Q: The target is the tRNA-binding domain of the phenylalanine--tRNA ligase beta subunit from Leptospira interrogans serogroup Icterohaemorrhagiae serovar copenhageni.

Target sequence: RPELDFVKIVRIESLEKHPSADKLQIAQVFDGSSKSQIVTGVTNVKIGDLVPLAIPGAKLGDKEILESELRGVKSSGMLCSEKELFLSEEGNGVWILNGLDQAEVGKTIR

Starting nanobody (VHH) sequence: QVQLVESGGGLVQAGGSLRLSCAASGSISIIQGMGWYRQAPGKERELVAAITSGGTTNYADSVKGRFTISRDNAKNTVYLQMNSLKPEDTAVYYCNFEIYYDSDDDVHAFRYWGKGTPVTVSS

Predicted starting complex, target first:
């Protein structure tokens, strides 16, 4: 069951402010075949970044990622920090996957 | 961070009753739903009972009429009253909470799972 908690490498395709929440952004991300909409409170991402996405159903420890719709905007996953992936004790924003080839988009993060 | 702690499991004779409790602690926000699942050795985890924030309940066919799910919102606790227990009800019982976080800078929805409480029904 822990093997089913997959996190994908995705590319940020667009970013815009959430219409009802001053500190939230709406990201469109691409997973190699389709786009998904993700609401995030982090500010350290930019268009073109490769980032880890935990899709709905992914299990990160004792918590399972759900599809959400809050304040009228649907979010189909969570952009992850290194802390959320248990790779670091510090979790300052979304993990930017510097140095990865664009061909890695859509693969499970290691 | 949310922790779920199940209690109330144990050994009981067939025909007997148990009441399971599951209390949530930590960073609790909007609870959208709660439920109980069970897993017998060598079998897949299956839904037993669920209750939504609006009070709608759902039960597995195998437990209808015998089990009752309820909640205490003030204590962030869900209960499962198990009556007329059968050996087939033997399993580890897990609770879960669906919790939504909705603030100016944090919008997430997670399902949290407990560690489980074993229930054994002897014949």
């Amino acid at each position: 069951r822990p093997e089913l908690d997959f996190v994908k490498i995705v590319r940020i395709e667009s970013l815009e402010k959430h219409p009802s929440a001053d500190k939230l952004q709406i990201a469109q991300v691409f997973d190699g075949s389709s786009k998904s909409q993700i609401v995030t409170g982090v500010t350290n991402v930019k268009i073109g970044d490769l980032v880890p996405l935990a899709i709905p159903g992914a299990k990160l420890g004792d918590k399972e990622i759900l599809e959400s719709e809050l304040r009228g905007v649907k979010s189909s996953g969570m952009l992850c920090s290194e802390k959320e992936l248990f790779l670091s004790e510090e979790g300052n924003g979304v993990w930017i996957l510097n140095g990865l080839d664009q061909a890695e988009v859509g693969k499970t993060i290691r | 961070q949310v922790q779920l702690v199940e209690s109330g499991g144990g050994l009981v004779q067939a025909g007997g009753s148990l009441r399971l409790s599951c209390a949530a602690s930590g960073s609790i926000s909007i609870i959208q739903g709660m439920g109980w699942y069970r897993q017998a050795p060598g079998k897949e985890r299956e839904l037993v009972a669920a209750i939504t924030s609006g009070g709608t309940t759902n039960y597995a066919d195998s437990v209808k009429g015998r089990f009752t799910i309820s909640r205490d919102n003030a204590k962030n606790t869900v209960y499962l009253q198990m009556n007329s227990l059968k050996p087939e009800d033997t399993a580890v019982y897990y609770c879960n909470f669906e919790i939504y976080y909705d603030s100016d800078d944090d919008v997430h929805a997670f399902r949290y799972w407990g560690k489980g409480t074993p229930v054994t029904v002897s014949s």

A: Every structure and outcome discussed here is a computed prediction rather than a measurement.

Q: With each chain numbered sequentially, the binder's F110 lies in CDR3, against the target's K63, I65 and M78. What does F110L do to predicted binding?

A: It weakens predicted binding, so the starting design remains the template, the best design so far and the basis for the next mutant. The leucine mutant cannot be placed reliably on the target, which leaves its contacts unknown. Leucine is still hydrophobic, but probably covers this patch less fully than a flat ring.

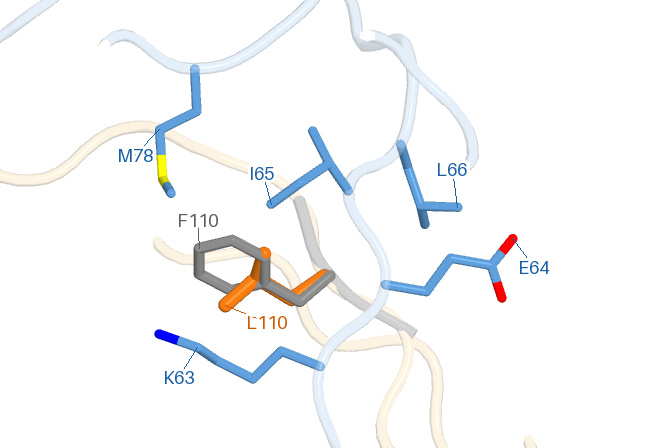
F110L, with the old side chain in gray, the new one in orange, and target residues K63, E64, I65, L66 and M78 in blue. Here and below, any dashes link polar atoms that lie close in one sampled model; the text goes by what most predictions agree on, which may be fewer bonds.

Q: The binder's D106, also in CDR3, only grazes the target's L24. Which direction does the modelled affinity move with D106M?

A: Downward, in the prediction, and the template keeps D106. No dependable bound arrangement emerges. So light a contact hardly explains the loss, though the aspartate may help shape the loop.

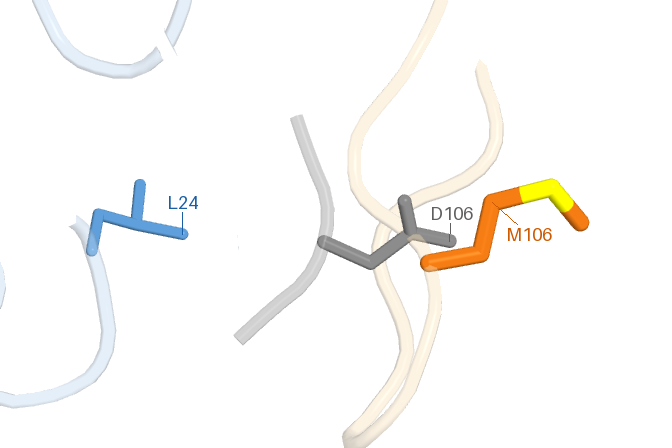
D106M beside the target's L24.

Q: D104 in CDR3 forms a salt bridge with the target's R71. How would you tag the D104R mutant: better, worse or tie?

A: Worse, by a large predicted margin, and it is dropped. Its position on the target is uncertain. Reversing the charge likely turns an attraction to R71 into a repulsion between arginines.

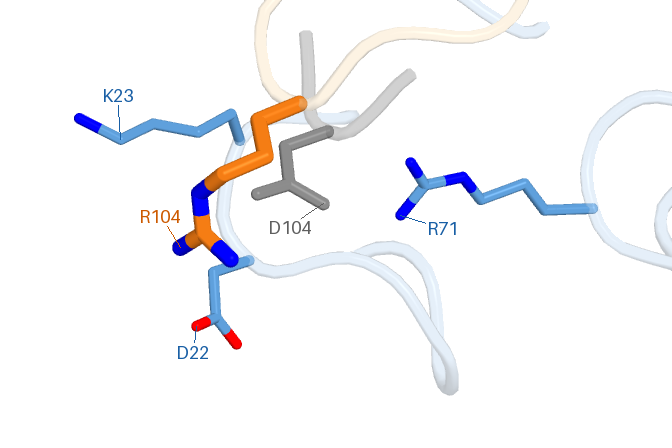
D104R with the target's D22, K23 and R71.

Q: H108 in CDR3 rests against the target's M78. Would H108Y strengthen the binder's grip?

A: No, the predicted grip is far weaker, so histidine stays. There is no trustworthy picture of the new contacts. Tyrosine often sits well against methionine, but its longer side chain may not fit here.

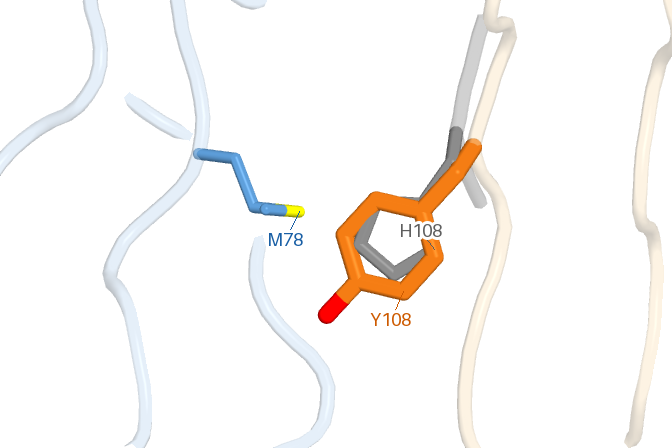
H108Y next to the target's M78.

Q: T56, in the binder's CDR2, makes no consistent contact with the target. Does T56S gain or lose affinity compared with the template?

A: Neither; predicted affinity is about the same, and the template keeps threonine. Serine makes no lasting contact either. Removing a methyl group while keeping the hydroxyl presumably matters little away from the interface.

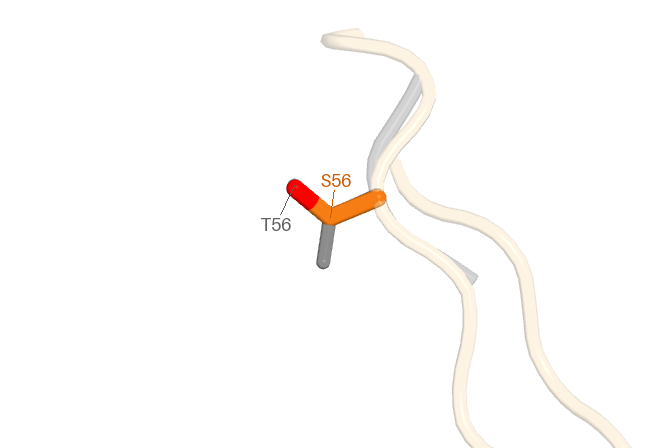
T56S, with no target residue near enough to be drawn.

Q: Back in CDR3, D104W puts tryptophan in place of the aspartate paired with the target's R71. What does that do to binding?

A: It greatly weakens predicted binding and is not kept. The mutant has no well-defined placement. An indole ring can stack against arginine, but here that possibility apparently does not make up for the lost charge pair.

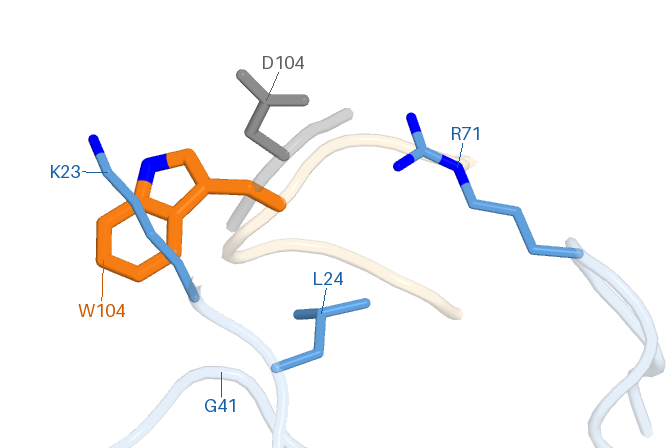
D104W laid onto the earlier design's pose, with the target's K23, L24, G41 and R71.

Q: F110V puts valine where the binder's ring meets the target's K63, I65 and M78. Which way does affinity move?

A: Downward, by prediction, leaving the template as it is. The new contacts cannot be read with confidence. Short, branched valine probably cannot span the patch, and together with leucine it suggests that hydrophobicity alone is insufficient.

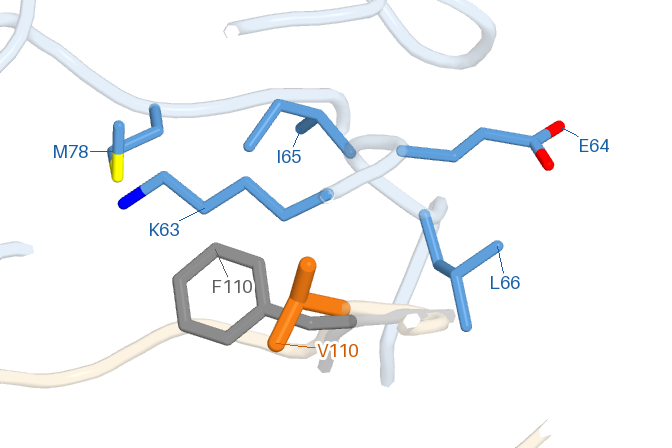
F110V among the target's K63, E64, I65, L66 and M78.

Q: A109 in CDR3 touches the target's L66, and their backbones share a hydrogen bond. Is A109V better, worse or a tie?

A: Far worse in the prediction, so alanine is retained. No convincing complex is modelled. Backbone pairing holds two chains close together, and valine's extra methyl groups may crowd that arrangement.

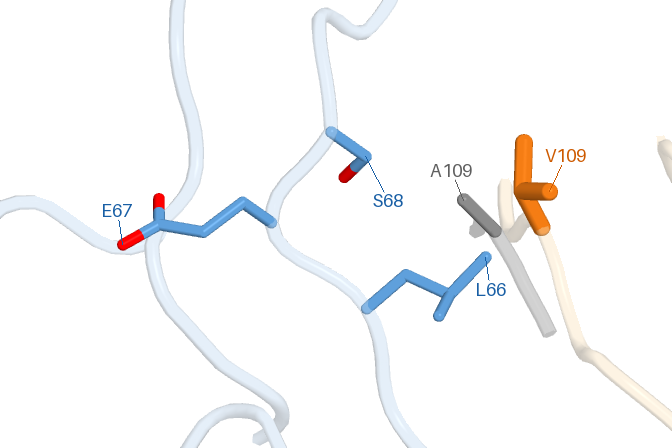
A109V with the target's L66, E67 and S68.

Q: Y101 in CDR3 just brushes the target's L70. Would Y101K tighten the binder's hold?

A: No, the hold is expected to be much weaker, and the substitution is discarded. Where this mutant sits is unclear, and the faint original contact does not account for the loss. The ring may support the conformation of CDR3 itself.

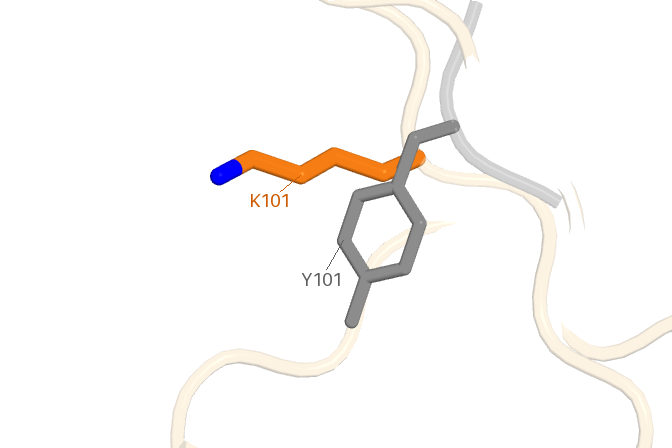
Y101K, with no target residue within drawing distance.

Q: D102 in CDR3 both lies against the target's R71 and forms a salt bridge with it. Does D102W gain or lose affinity relative to the template?

A: It loses a great deal of predicted affinity, so D102 stays. The bound geometry is unresolved. Tryptophan removes the negative charge and probably adds more bulk than the space beside R71 accepts.

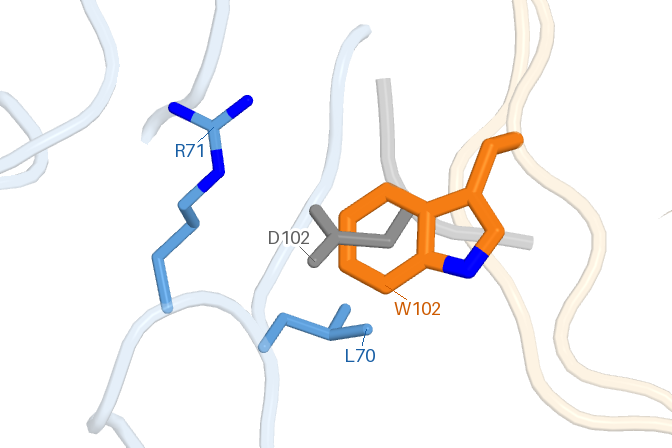
D102W beside the target's L70 and R71.

Q: D102I gives that same binder position, the aspartate nestled against the target's R71, an isoleucine. What happens to binding?

A: Predicted binding weakens, and the template is unchanged. This mutant also lacks a reliable placement. Isoleucine is much smaller than tryptophan, so the missing carboxylate is a plausible cause common to both losses.

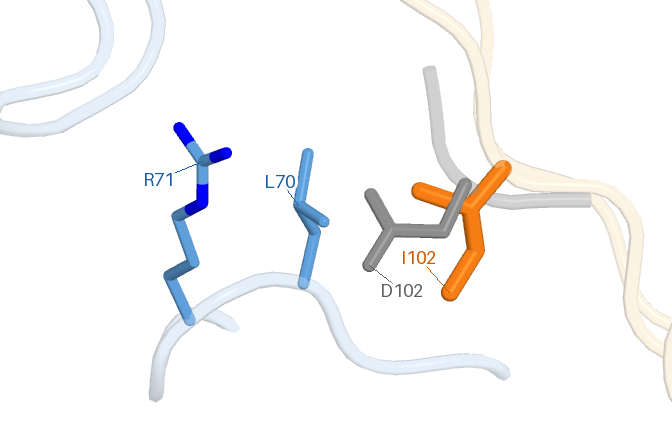
D102I with the target's L70 and R71.

Q: F110G removes the binder side chain that covers the target's K63, I65 and M78. In which direction does affinity go?

A: Sharply downward, as computed, and phenylalanine remains. No clear interface emerges. Glycine presumably leaves the patch bare, and may also loosen the backbone between the binder's A109 and R111, which pair with the target's backbone in the template.

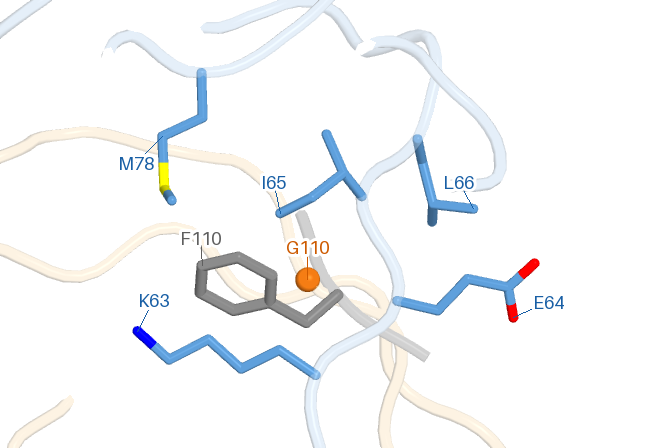
F110G facing the target's K63, E64, I65, L66 and M78.

Q: D106S puts a small polar residue at the CDR3 position that skims the target's L24. Better, worse or tie?

A: Worse, with a large predicted loss, so it is not adopted. Its contacts are uncertain. Since neither serine nor methionine stands in for aspartate, the charge or its influence on the loop may matter more than touching L24.

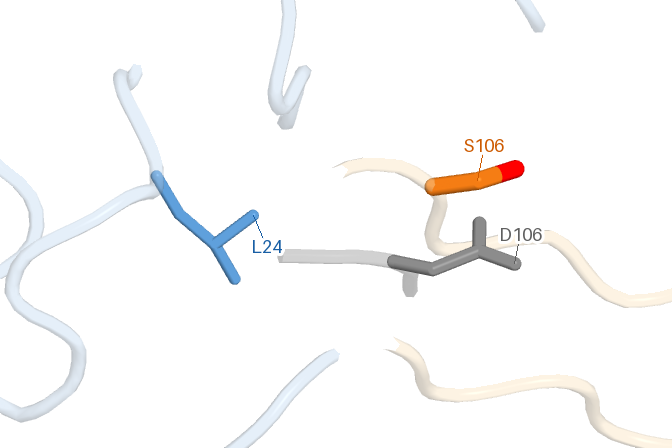
D106S near the target's L24.

Q: D104F swaps the binder aspartate that bridges to the target's R71 for phenylalanine. Would that strengthen the grip?

A: No, it weakens the modelled grip, and D104 is kept. The prediction does not settle on a complex. Arginine, tryptophan and phenylalanine all remove the acid and add bulk, so either effect could contribute at this position.

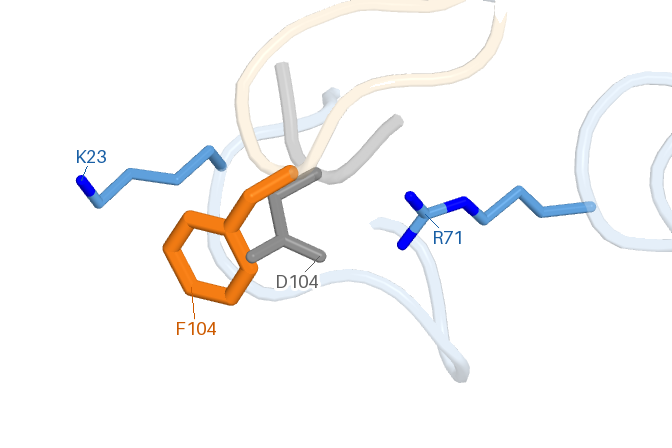
D104F with the target's K23 and R71.

Q: F110N offers a polar amide in place of the binder's ring on the target's K63, I65 and M78. Does it gain or lose affinity against the template?

A: It loses heavily in predicted affinity and is set aside. No contacts can be assigned with confidence. Asparagine is probably too short and too polar for a surface made of isoleucine, methionine and the hydrocarbon stem of lysine.

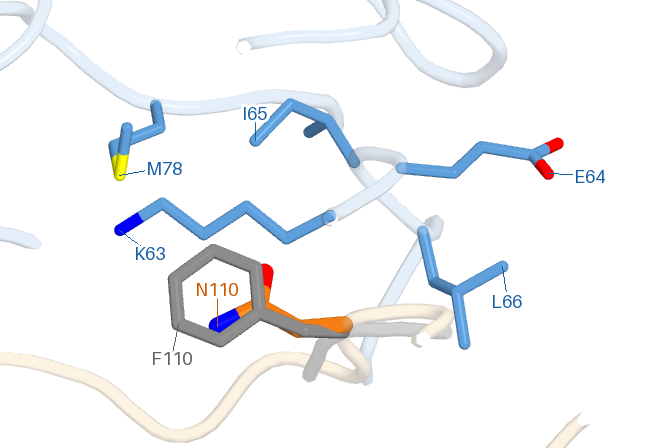
F110N laid onto the earlier design's pose, with the target's K63, E64, I65, L66 and M78.

Q: That patch under the binder's F110 does include a positive residue, the target's K63. What does F110E do to binding?

A: It weakens predicted binding severely, so the template still carries F110. Without a credible bound structure, there is no evidence of a salt bridge to K63. A charge against the target's I65 and M78 is likely costly, and the target's nearby E64 could repel it.

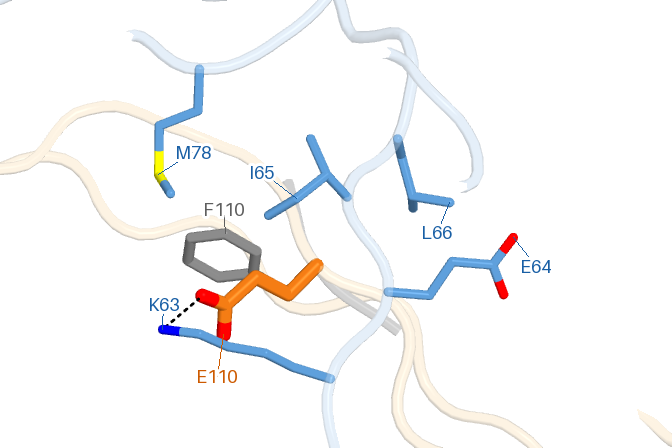
F110E among the target's K63, E64, I65, L66 and M78.

Q: E98, near the start of CDR3, leans on the target's L66. Which direction does affinity move with E98K?

A: Upward, in the prediction, and the E98K mutant becomes the template. Lysine still leans on L66, as its long hydrocarbon stem allows. Elsewhere, the binder's Y100 gains a hydrogen bond to the backbone of the target's R71. The binder's A109 stops packing against L66, and its R111 loses a salt bridge with the target's E64. K98 has no salt bridge to the target, so the benefit may be indirect, through a shift in how this aspartate-rich loop settles.

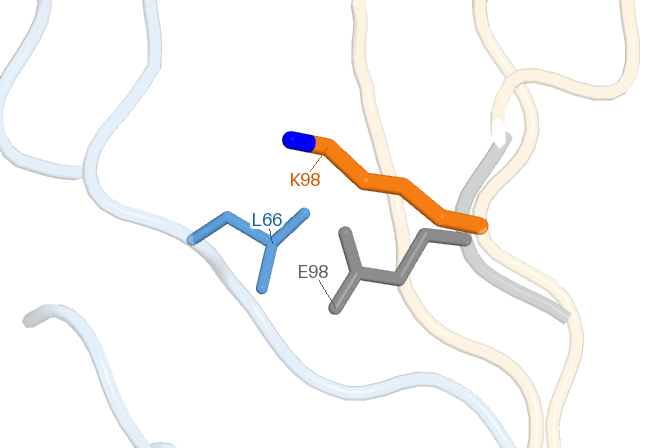
E98K beside the target's L66.

Q: I30, in the binder's CDR1, has no persistent contact with the target. Added to the E98K template, is I30S better, worse or a tie?

A: Better, as predicted, and the template is now E98K+I30S. Serine has no persistent target contact either, but the binder's D105 goes from simply touching the target's K23 to forming a salt bridge with it. That charge pair may contribute to the gain. The contacts do not show how a CDR1 substitution would bring it about.

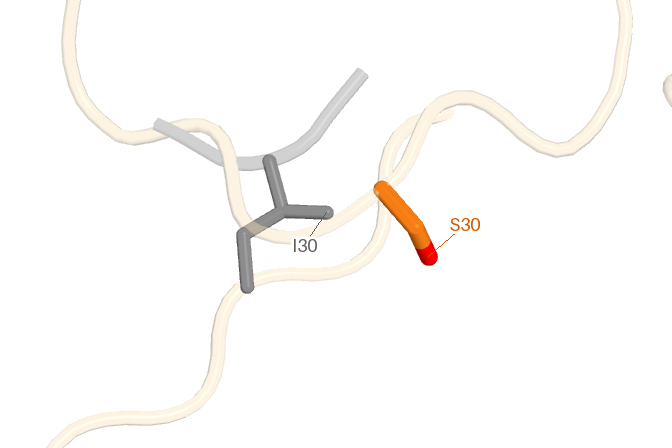
I30S, with no target residue close enough to appear.

Q: In this template, Y100 of CDR3 lies against the target's L70 and hydrogen-bonds to the backbone of the target's R71. Would Y100F strengthen the grip?

A: No, the predicted grip is far weaker, and tyrosine stays. Phenylalanine still meets L70, but has no hydroxyl for the hydrogen bond. The binder's D105 also loses its salt bridge with the target's K23, and its V107 no longer presses on R71. The hydroxyl therefore seems to pin the loop in a position that supports neighboring contacts.

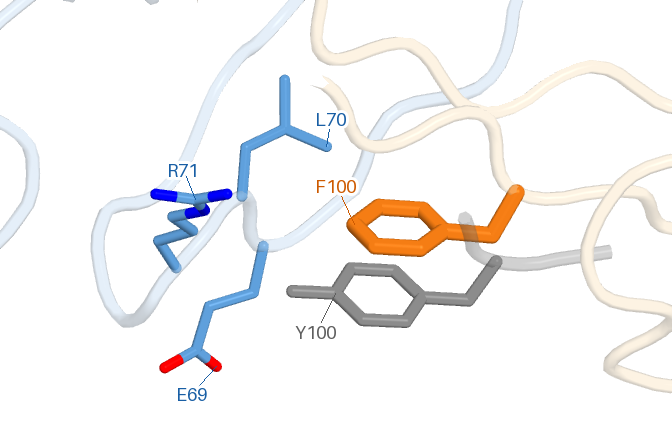
Y100F with the target's E69, L70 and R71.

Q: Which design comes out best overall?

A: E98K+I30S, which is predicted to bind far better than the starting nanobody and has a confidently modelled interface.

Its sequence: QVQLVESGGGLVQAGGSLRLSCAASGSISSIQGMGWYRQAPGKERELVAAITSGGTTNYADSVKGRFTISRDNAKNTVYLQMNSLKPEDTAVYYCNFKIYYDSDDDVHAFRYWGKGTPVTVSS

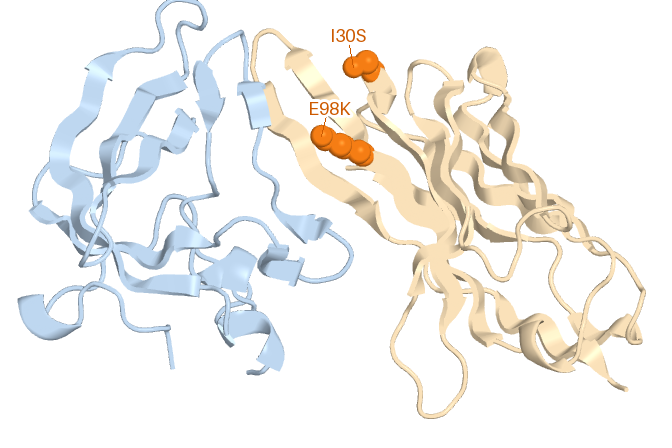
The whole final complex, with the target in pale blue, the binder in pale orange, and the side chains changed by E98K+I30S as orange spheres.

Q: What does this target want from a binder?

A: The predictions favor a CDR3 that runs alongside the target from D62 to L66, backbone to backbone. In the best design, the binder's R111 pairs this way with the target's E64, and framework residue W113 does so with the target's D62 while also hydrogen-bonding to E64. Side chains pack around that pairing. The binder's F110 covers the target's K63, I65 and M78, and phenylalanine is preferred over every aliphatic, polar or charged replacement tried, as well as glycine. The binder's Y112 also meets K63, and at binder position 98 lysine is favored over glutamate against L66.

Around the target's L70 and R71, they favor tyrosine at binder position 100, supplying both a ring and a hydroxyl, with the binder's V107 adding hydrophobic contact there and on the target's L24. The target's positive residues are met by short acids, with the binder's D102 pairing with R71 and its D105 with K23.

Some preferences reach beyond the final contacts. Serine is favored over isoleucine at binder position 30. Replacing the binder's Y101, D104, D106, H108 or A109 lowers predicted binding in the starting design, although none is among the best design's steady contacts. The predictions thus favor keeping the acids of CDR3 and its rings at 101 and 110, avoiding extra bulk at 108 and 109, and preserving the hydroxyl of Y100.